# Mutating an antibody Fv against a putative C1-family regulator

The target was a putative regulator, possibly of the C1 family, from Enterobacteriaceae.

Target sequence: MNLGEYLHHSRITQKDFAEIVGVTQGMVSHVITGRAKLTGGKVLRWCEATGWVVTPHEIDSSTYPNPTDGIPVDYQANTQPTLGVDS

Starting Fv, with heavy (H:) and light (L:) chains each numbered sequentially: VH: EVQLVESGGGLVQPGGSLRLSCAASGFLSSIPSIHWVRQAPGKGLEWVASISLPLGETYYADSVKGRFTISADTSKNTAYLQMNSLRAEDTAVYYCARPSPRRGRAHAMAYWGQGTLVTVSS VL: DIQMTQSPSSLSASVGDRVTITCRASQSIGSFLAWYQQKPGKAPKLLIYSADNLASGVPSRFSGSRSGTDFTLTISSLQPEDFATYYCQQTLVSPDSRRTFGQGTKVEIK

In silico complex, binder last:
């Protein structure tokens, strides 16, 4: 699930998500549209903030070329992300 | 199934030190984040410290910053809370907790240990 | 610091009553809020994650909602086993990753 889809399905605004990850709303918009690229561990921080529903590959496929790159091992066994289902 | 077991609690004098352990067992061997939450007798829940293993980052409540250190040994599936310069107000049951391993649920503490009692008293 | 203000601090209700508990965040936290139930001598149990999603095995009489920075836990028809203390927690993953709790609400059954 890409970041734009995640925010829509989770009912989280770009402004709210920007506050969560410590950036501007404009930065969130630019990452969604591909105009800006996150650096260093920031990709992982944004993915963790989504509960790994958004993968590092979906944010930065050049740094994370395989679909499961950067995802913690526990989450890789669960290949379909779920919102609003059991724990 | 994942189970969390705290250990290392006990009676300690003010100014003393204690190390708590949180061992995870079950089908999953990796722990993306581990959290310590304490509860003083008759009081509410207080977040103490967190470690994010993917980010390599540690976080502390202001009340413990500089005195407590959270760490993890991923080869043993265990987290630690080193508590130094203990005070009477640190007396509490200490829980370790972790989020669900299911994507989309990592924000809430789905798993909790039974707690370990730390008593700081002369 | 994000402050979580929970109310009421305690309440008494009869079996079958509709109970609501509120939690207010001092700033926007999106939907990053969880609700927990804790019975005496036990660890907390997750009820609701992401503001309004029911955790596995939690009865459907429990529900959560969000309006801006105000969050509500509702028990539609209180049962005897719902005697407990309830906590909200902001579950924000931010630069300081503080995961602070509300003060708790003790629910007593008449």

All structures and effects described here were computed from models of the binding interface, and none was measured.

## H:Tyr59 to Glu

Changing H:Tyr59 to Glu in CDR-H2 was predicted to be deleterious. The tyrosine had only grazed target Arg45. Although an acid might have paired with that arginine, the mutant could not be placed reliably on the target, leaving the cause unclear. The starting Fv remained the current lead.

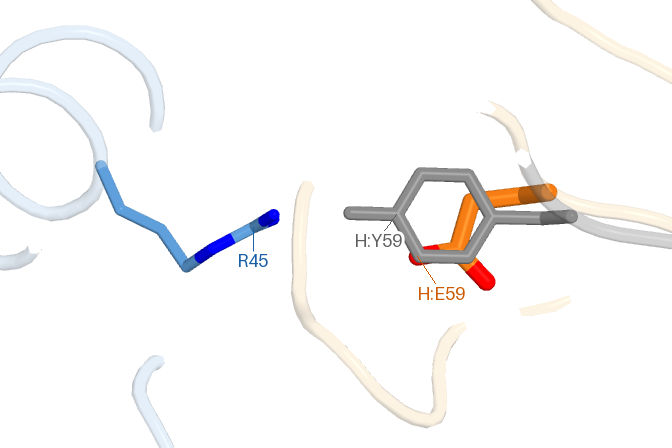
H:Tyr59 to Glu beside target Arg45, with the old side chain gray, the new one orange and the target blue. Each close-up shows one of several predicted models, with close polar atoms joined by dashes; only those that persist from model to model count as bonds in the text.

## L:Ser56 to Asn

L:Ser56 to Asn in CDR-L2 was predicted to be neutral and was not kept. Packing against target Asp86 gave way to a hydrogen bond with the target's Val85 backbone. Elsewhere, L:Pro95 met target Val21 while L:Phe32 left target Ile20, so gains and losses may have cancelled.

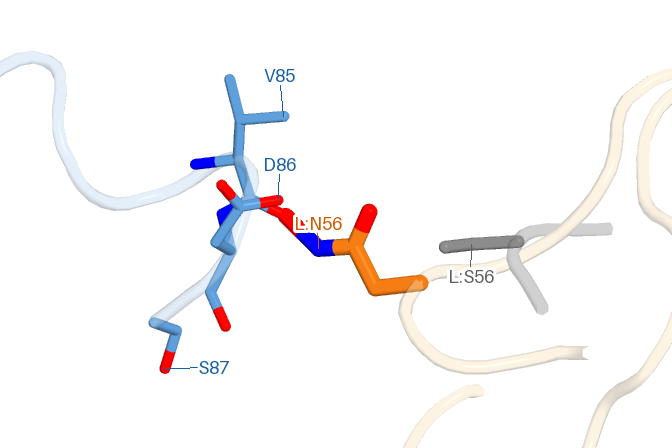
L:Ser56 to Asn with target Val85, Asp86 and Ser87.

## H:Leu28 to Lys and L:Ser28 to Lys

Together, H:Leu28 to Lys in CDR-H1 and L:Ser28 to Lys in CDR-L1 were expected to reduce affinity. The leucine had no consistent partner, whereas the serine had hydrogen-bonded to target Asp16. Lysine's greater length may have suited that spot poorly, but the modelled complex was too uncertain to implicate either mutation. Both were dropped.

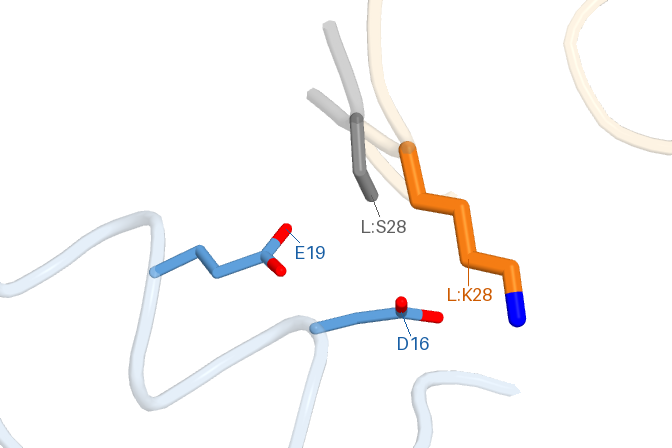
L:Ser28 to Lys with target Asp16 and Glu19.

## L:Ser31 to Asp and L:Asp52 to Asn

A neutral effect was predicted for L:Ser31 to Asp with L:Asp52 to Asn, and the current lead stood. In CDR-L1, faint contacts with target Ser10, Arg11 and Ile12 dwindled to Ser10 alone. In CDR-L2, removing the charge broke a salt bridge to target Arg11, which therefore seemed to contribute little.

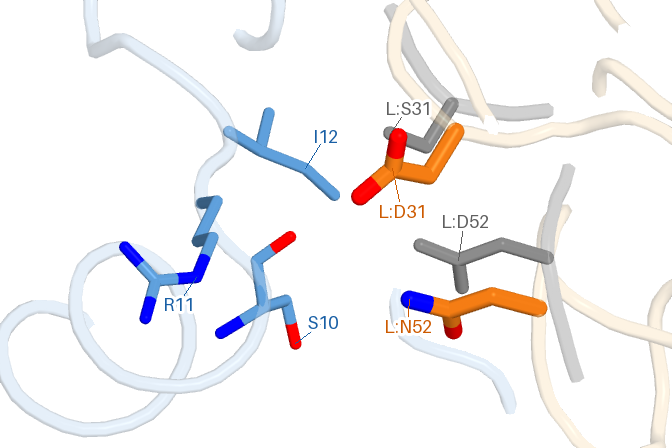
L:Ser31 to Asp and L:Asp52 to Asn near target Ser10, Arg11 and Ile12.

## H:Pro101 to Tyr and H:Gly104 to His

The CDR-H3 mutant combining H:Pro101 to Tyr and H:Gly104 to His was predicted to be deleterious and was discarded. The proline had brushed target Asp74 and Tyr75, and the glycine had formed a backbone-to-backbone hydrogen bond with target Gly51. So close an approach may leave no room for histidine, although no dependable binding geometry emerged to confirm this.

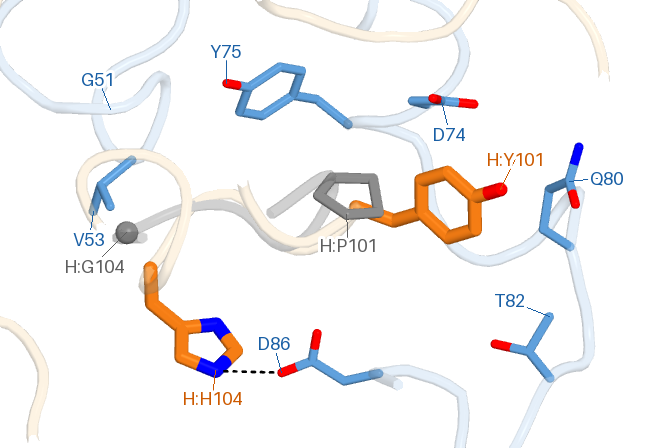
H:Gly104 to His and H:Pro101 to Tyr amid target residues including Gly51, Val53, Asp74 and Tyr75.

## H:Ser52 to Tyr and H:Arg103 to Phe

H:Ser52 to Tyr plus H:Arg103 to Phe was expected to reduce affinity, so neither was retained. The small CDR-H2 serine had hydrogen-bonded to target Glu48. The CDR-H3 arginine had bonded to the target's Trp52 backbone while lying against its Trp52, Tyr75 and Pro81. Phenylalanine's ring cannot donate that bond, and tyrosine may have crowded the serine's site. Both explanations were tentative because the mutant's placement was uncertain.

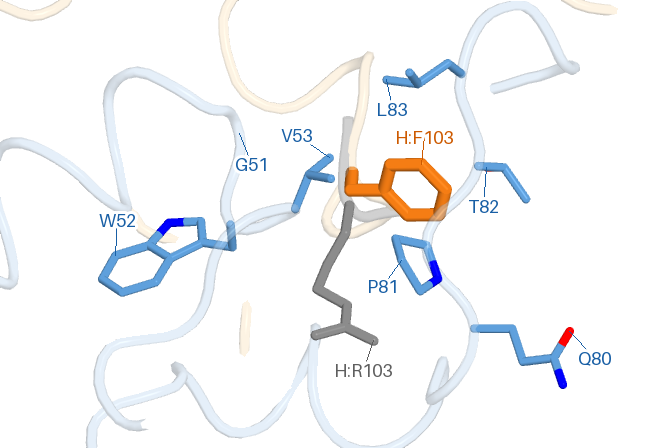
H:Arg103 to Phe, overlaid on the earlier design's pose, near target Gly51, Trp52, Val53 and Pro81.

## H:Arg105 to Glu and L:Ser94 to Tyr

Pairing H:Arg105 to Glu with L:Ser94 to Tyr was predicted to be beneficial, and this mutant became the current lead. The CDR-H3 charge reversal gave up packing and a salt bridge with target Asp86, suggesting that these were dispensable. In CDR-L3, serine had rested on target Ile20, whereas the longer tyrosine packed against target Arg45 and hydrogen-bonded to target Glu48. The gain could have come from either mutation or both.

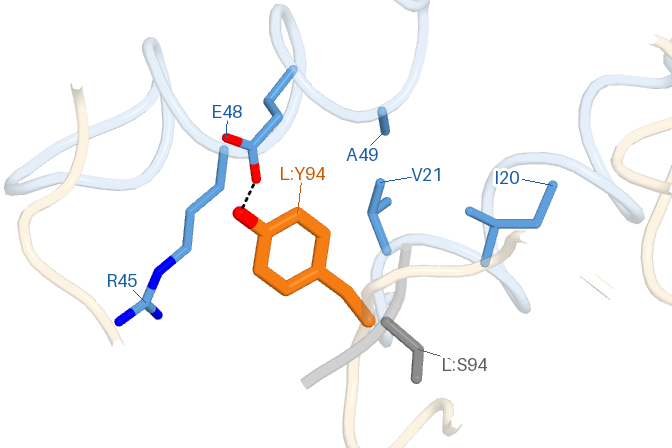
L:Ser94 to Tyr with target Ile20, Val21, Arg45, Glu48 and Ala49.

## L:Gly30 to Tyr

On its own, L:Gly30 to Tyr in CDR-L1 was expected to enhance affinity, and it was carried forward. Glycine had scarcely reached the target's helical Asp16 and Ile20, but tyrosine packed against both. The ring probably helped by covering surface that glycine had left exposed.

Other contacts shifted too. H:Ser30 gained a backbone hydrogen bond with target Val73, and L:Tyr94 settled against target Ile20 and Ala49. Meanwhile, H:Pro54 left target Pro72, and hydrogen bonds were lost from H:His107 to target Ala49 and from L:Ser28 to target Asp16.

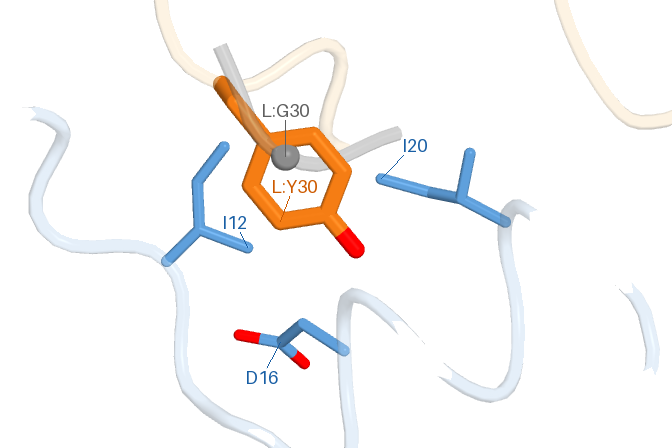
L:Gly30 to Tyr with target Ile12, Asp16 and Ile20.

## H:Tyr59 to Pro and H:Pro101 to Arg

H:Tyr59 to Pro and H:Pro101 to Arg were jointly predicted to be beneficial, and both entered the current lead. H:Pro59 lost the tyrosine's glancing contact with target Arg45. H:Arg101, like the proline it replaced, packed against target Asp74 and hydrogen-bonded through its backbone to target Asn78. H:Glu57 also came near target Glu48, normally an unfavorable pairing. These contacts did not explain the improvement.

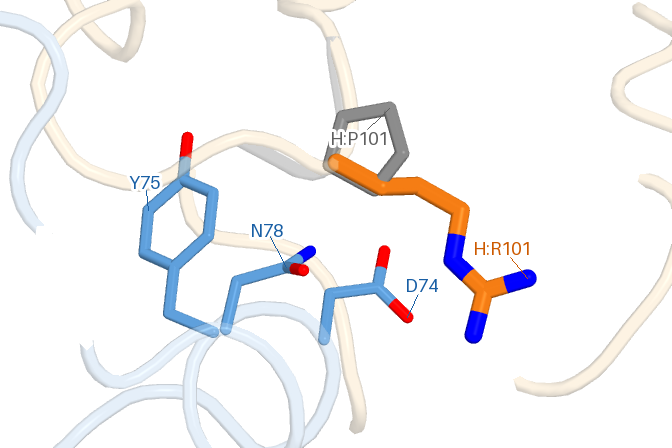
H:Pro101 to Arg with target Asp74, Tyr75 and Asn78.

## H:Glu57 to Val and L:Tyr94 to Leu

Reduced affinity was expected from H:Glu57 to Val with L:Tyr94 to Leu, and the pair was set aside. Valine in CDR-H2 removed the like charge near target Glu48 but also the salt bridge to target Arg45. Leucine kept only target Ile20, losing the tyrosine's contacts with target Arg45, Glu48 and Ala49. H:His107 also lost its hydrogen bond to target Gly51. Withdrawing two partners from the same helix at once may have been too costly.

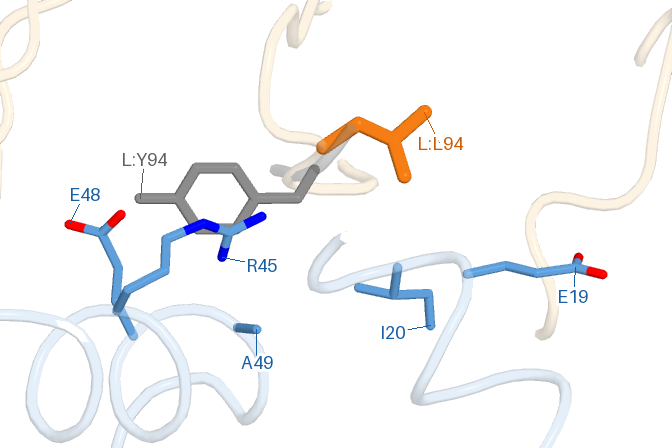
L:Tyr94 to Leu with target Glu19, Ile20, Arg45, Glu48 and Ala49.

## H:Arg102 to Ser and L:Asp52 to Ser

H:Arg102 to Ser with L:Asp52 to Ser was predicted to be neutral, leaving the current lead in place. By this stage the CDR-H3 arginine only skimmed target Tyr75 and Asn78, and serine skimmed these and target Thr82. Neither side chain at L:52 engaged the target consistently, so there was apparently little to lose.

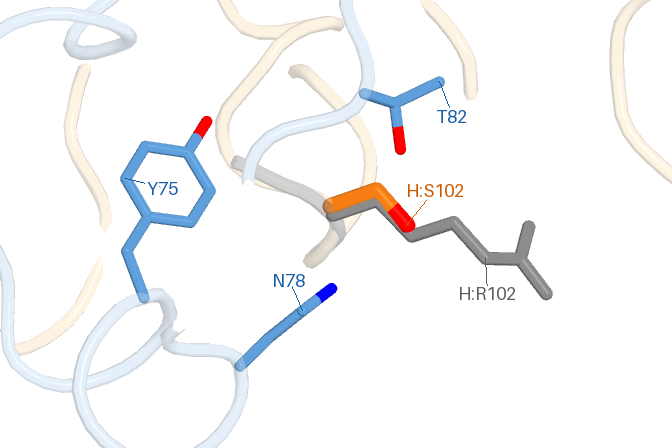
H:Arg102 to Ser with target Tyr75, Asn78 and Thr82.

## L:Tyr94 to Ser

Reverting L:Tyr94 to Ser was expected to leave affinity about the same. Serine still touched target Ile20 but gave up packing with target Arg45, Glu48 and Ala49, along with the Glu48 hydrogen bond. Tyrosine stayed in the current lead, yet its extra contacts seemed unnecessary in this background. In hindsight, the penalty of the valine and leucine mutant may have owed more to losing H:Glu57, though that mutation was never tested alone.

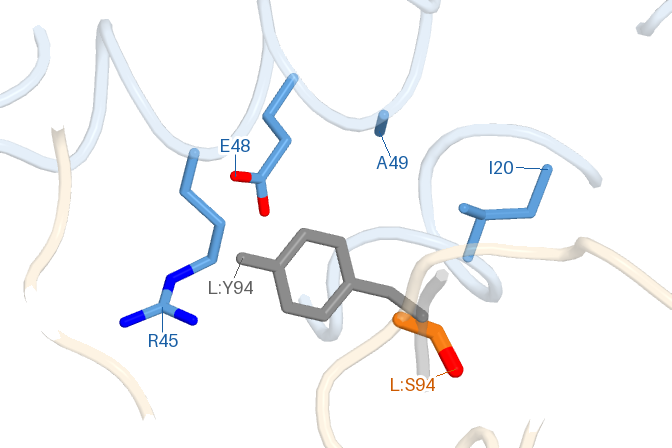
L:Tyr94 to Ser with target Ile20, Arg45, Glu48 and Ala49.

## H:Arg102 to Ile and L:Ser50 to Leu

The prediction for H:Arg102 to Ile with L:Ser50 to Leu was neutral, and neither was adopted. Isoleucine kept only a faint contact with target Tyr75, and the CDR-L2 leucine, like serine, found no lasting partner. H:Ala106 lost packing with target Gly51 and Tyr75, as did H:His107 with target Ala49. The new hydrophobic groups probably had little surface to bury against.

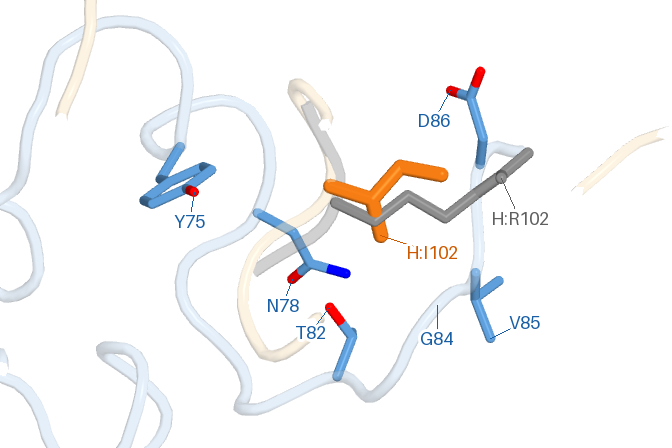
H:Arg102 to Ile with target residues including Tyr75, Asn78 and Thr82.

## H:Arg101 to Lys and L:Asn53 to Leu

Little change in affinity was expected from H:Arg101 to Lys with L:Asn53 to Leu, so the current lead was retained. Lysine preserved the positive charge and packing with target Asp74, but the backbone bond to target Asn78 disappeared. In CDR-L2, where asparagine had grazed target Gly84, leucine packed against target Leu83 and Gly84, possibly offsetting that loss.

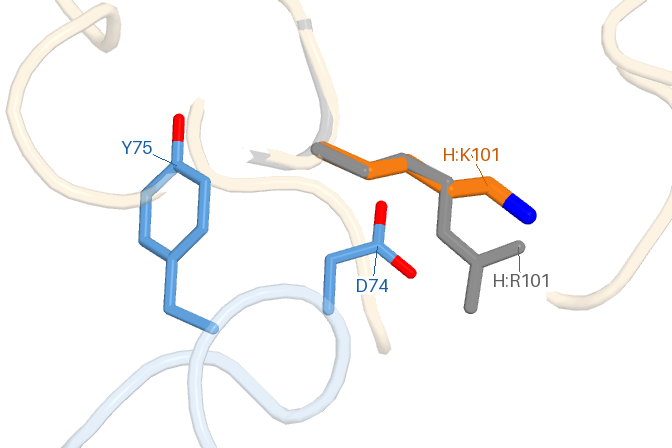
H:Arg101 to Lys with target Asp74 and Tyr75.

## H:Pro32 to Gly and L:Asn53 to Tyr

Combining H:Pro32 to Gly with L:Asn53 to Tyr was predicted to be deleterious, and the mutant was rejected. The CDR-H1 proline had nestled against target Pro72 and Tyr75, whereas glycine only brushed these and target Glu48. The tyrosine lost asparagine's slight contact with target Gly84. Losing proline's nonpolar surface and rigidity was a plausible cause, but the two mutations were not separated.

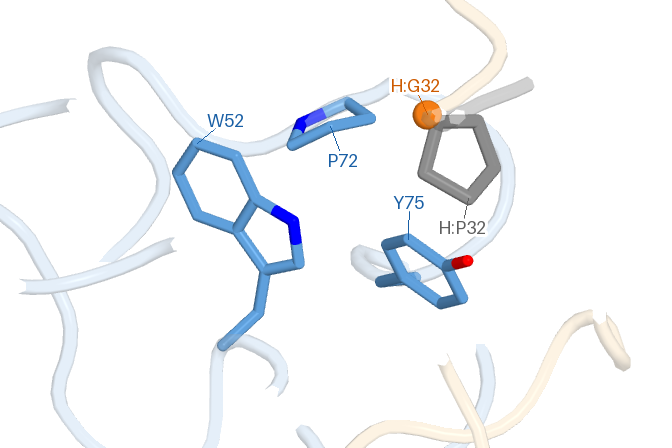
H:Pro32 to Gly with target Trp52, Pro72 and Tyr75.

## The final design and what the target wants

The best design carried H:Tyr59 to Pro, H:Pro101 to Arg, H:Arg105 to Glu, L:Gly30 to Tyr and L:Ser94 to Tyr. Its interface was confidently modelled, and together the mutations were expected to greatly enhance affinity over the starting Fv.

Final sequence: VH: EVQLVESGGGLVQPGGSLRLSCAASGFLSSIPSIHWVRQAPGKGLEWVASISLPLGETPYADSVKGRFTISADTSKNTAYLQMNSLRAEDTAVYYCARPSRRRGEAHAMAYWGQGTLVTVSS VL: DIQMTQSPSSLSASVGDRVTITCRASQSIYSFLAWYQQKPGKAPKLLIYSADNLASGVPSRFSGSRSGTDFTLTISSLQPEDFATYYCQQTLVYPDSRRTFGQGTKVEIK

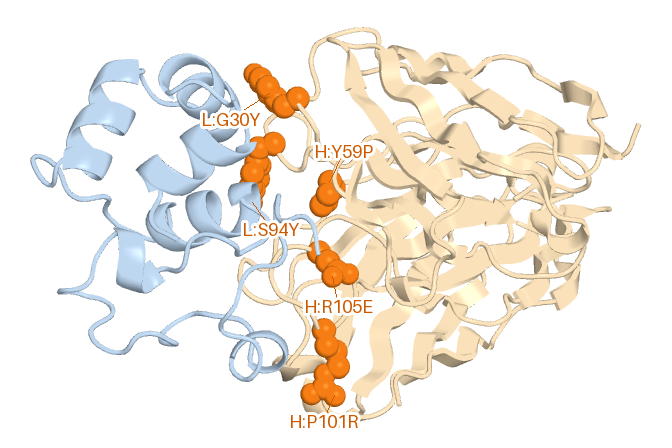
The final complex, with the target pale blue, the Fv pale orange and side chains that differ from the start as orange spheres.

The predictions favored an aromatic ring at L:30, covering target Ile12, Asp16 and Ile20. This was the only gain traced to a single mutation. Along the target's Leu44 to Ala49 stretch, the favored design kept a small hydrogen-bonding H:Ser52, a hydrophobic H:Leu55 and an acidic H:Glu57 facing target Arg45. Nearby, L:94 accepted tyrosine or serine.

Around the target's Gly51 and Trp52, the preferred models relied on backbone hydrogen bonds, with a compact H:Gly104 and the donor side chains of H:Arg103 and H:His107 as partners. A rigid H:Pro32 lay against target Pro72 and Tyr75, and a basic H:Arg98 paired with target Asp74.

Salt bridges to target Arg11 and Asp86 appeared optional, and H:102 tolerated varied side chains. The predictions disfavored glutamate at H:59. On the weaker evidence of paired mutations, they also argued against bulk at H:52 or H:104, lysines at H:28 and L:28, and giving up H:Pro32, H:Glu57 or H:Arg103.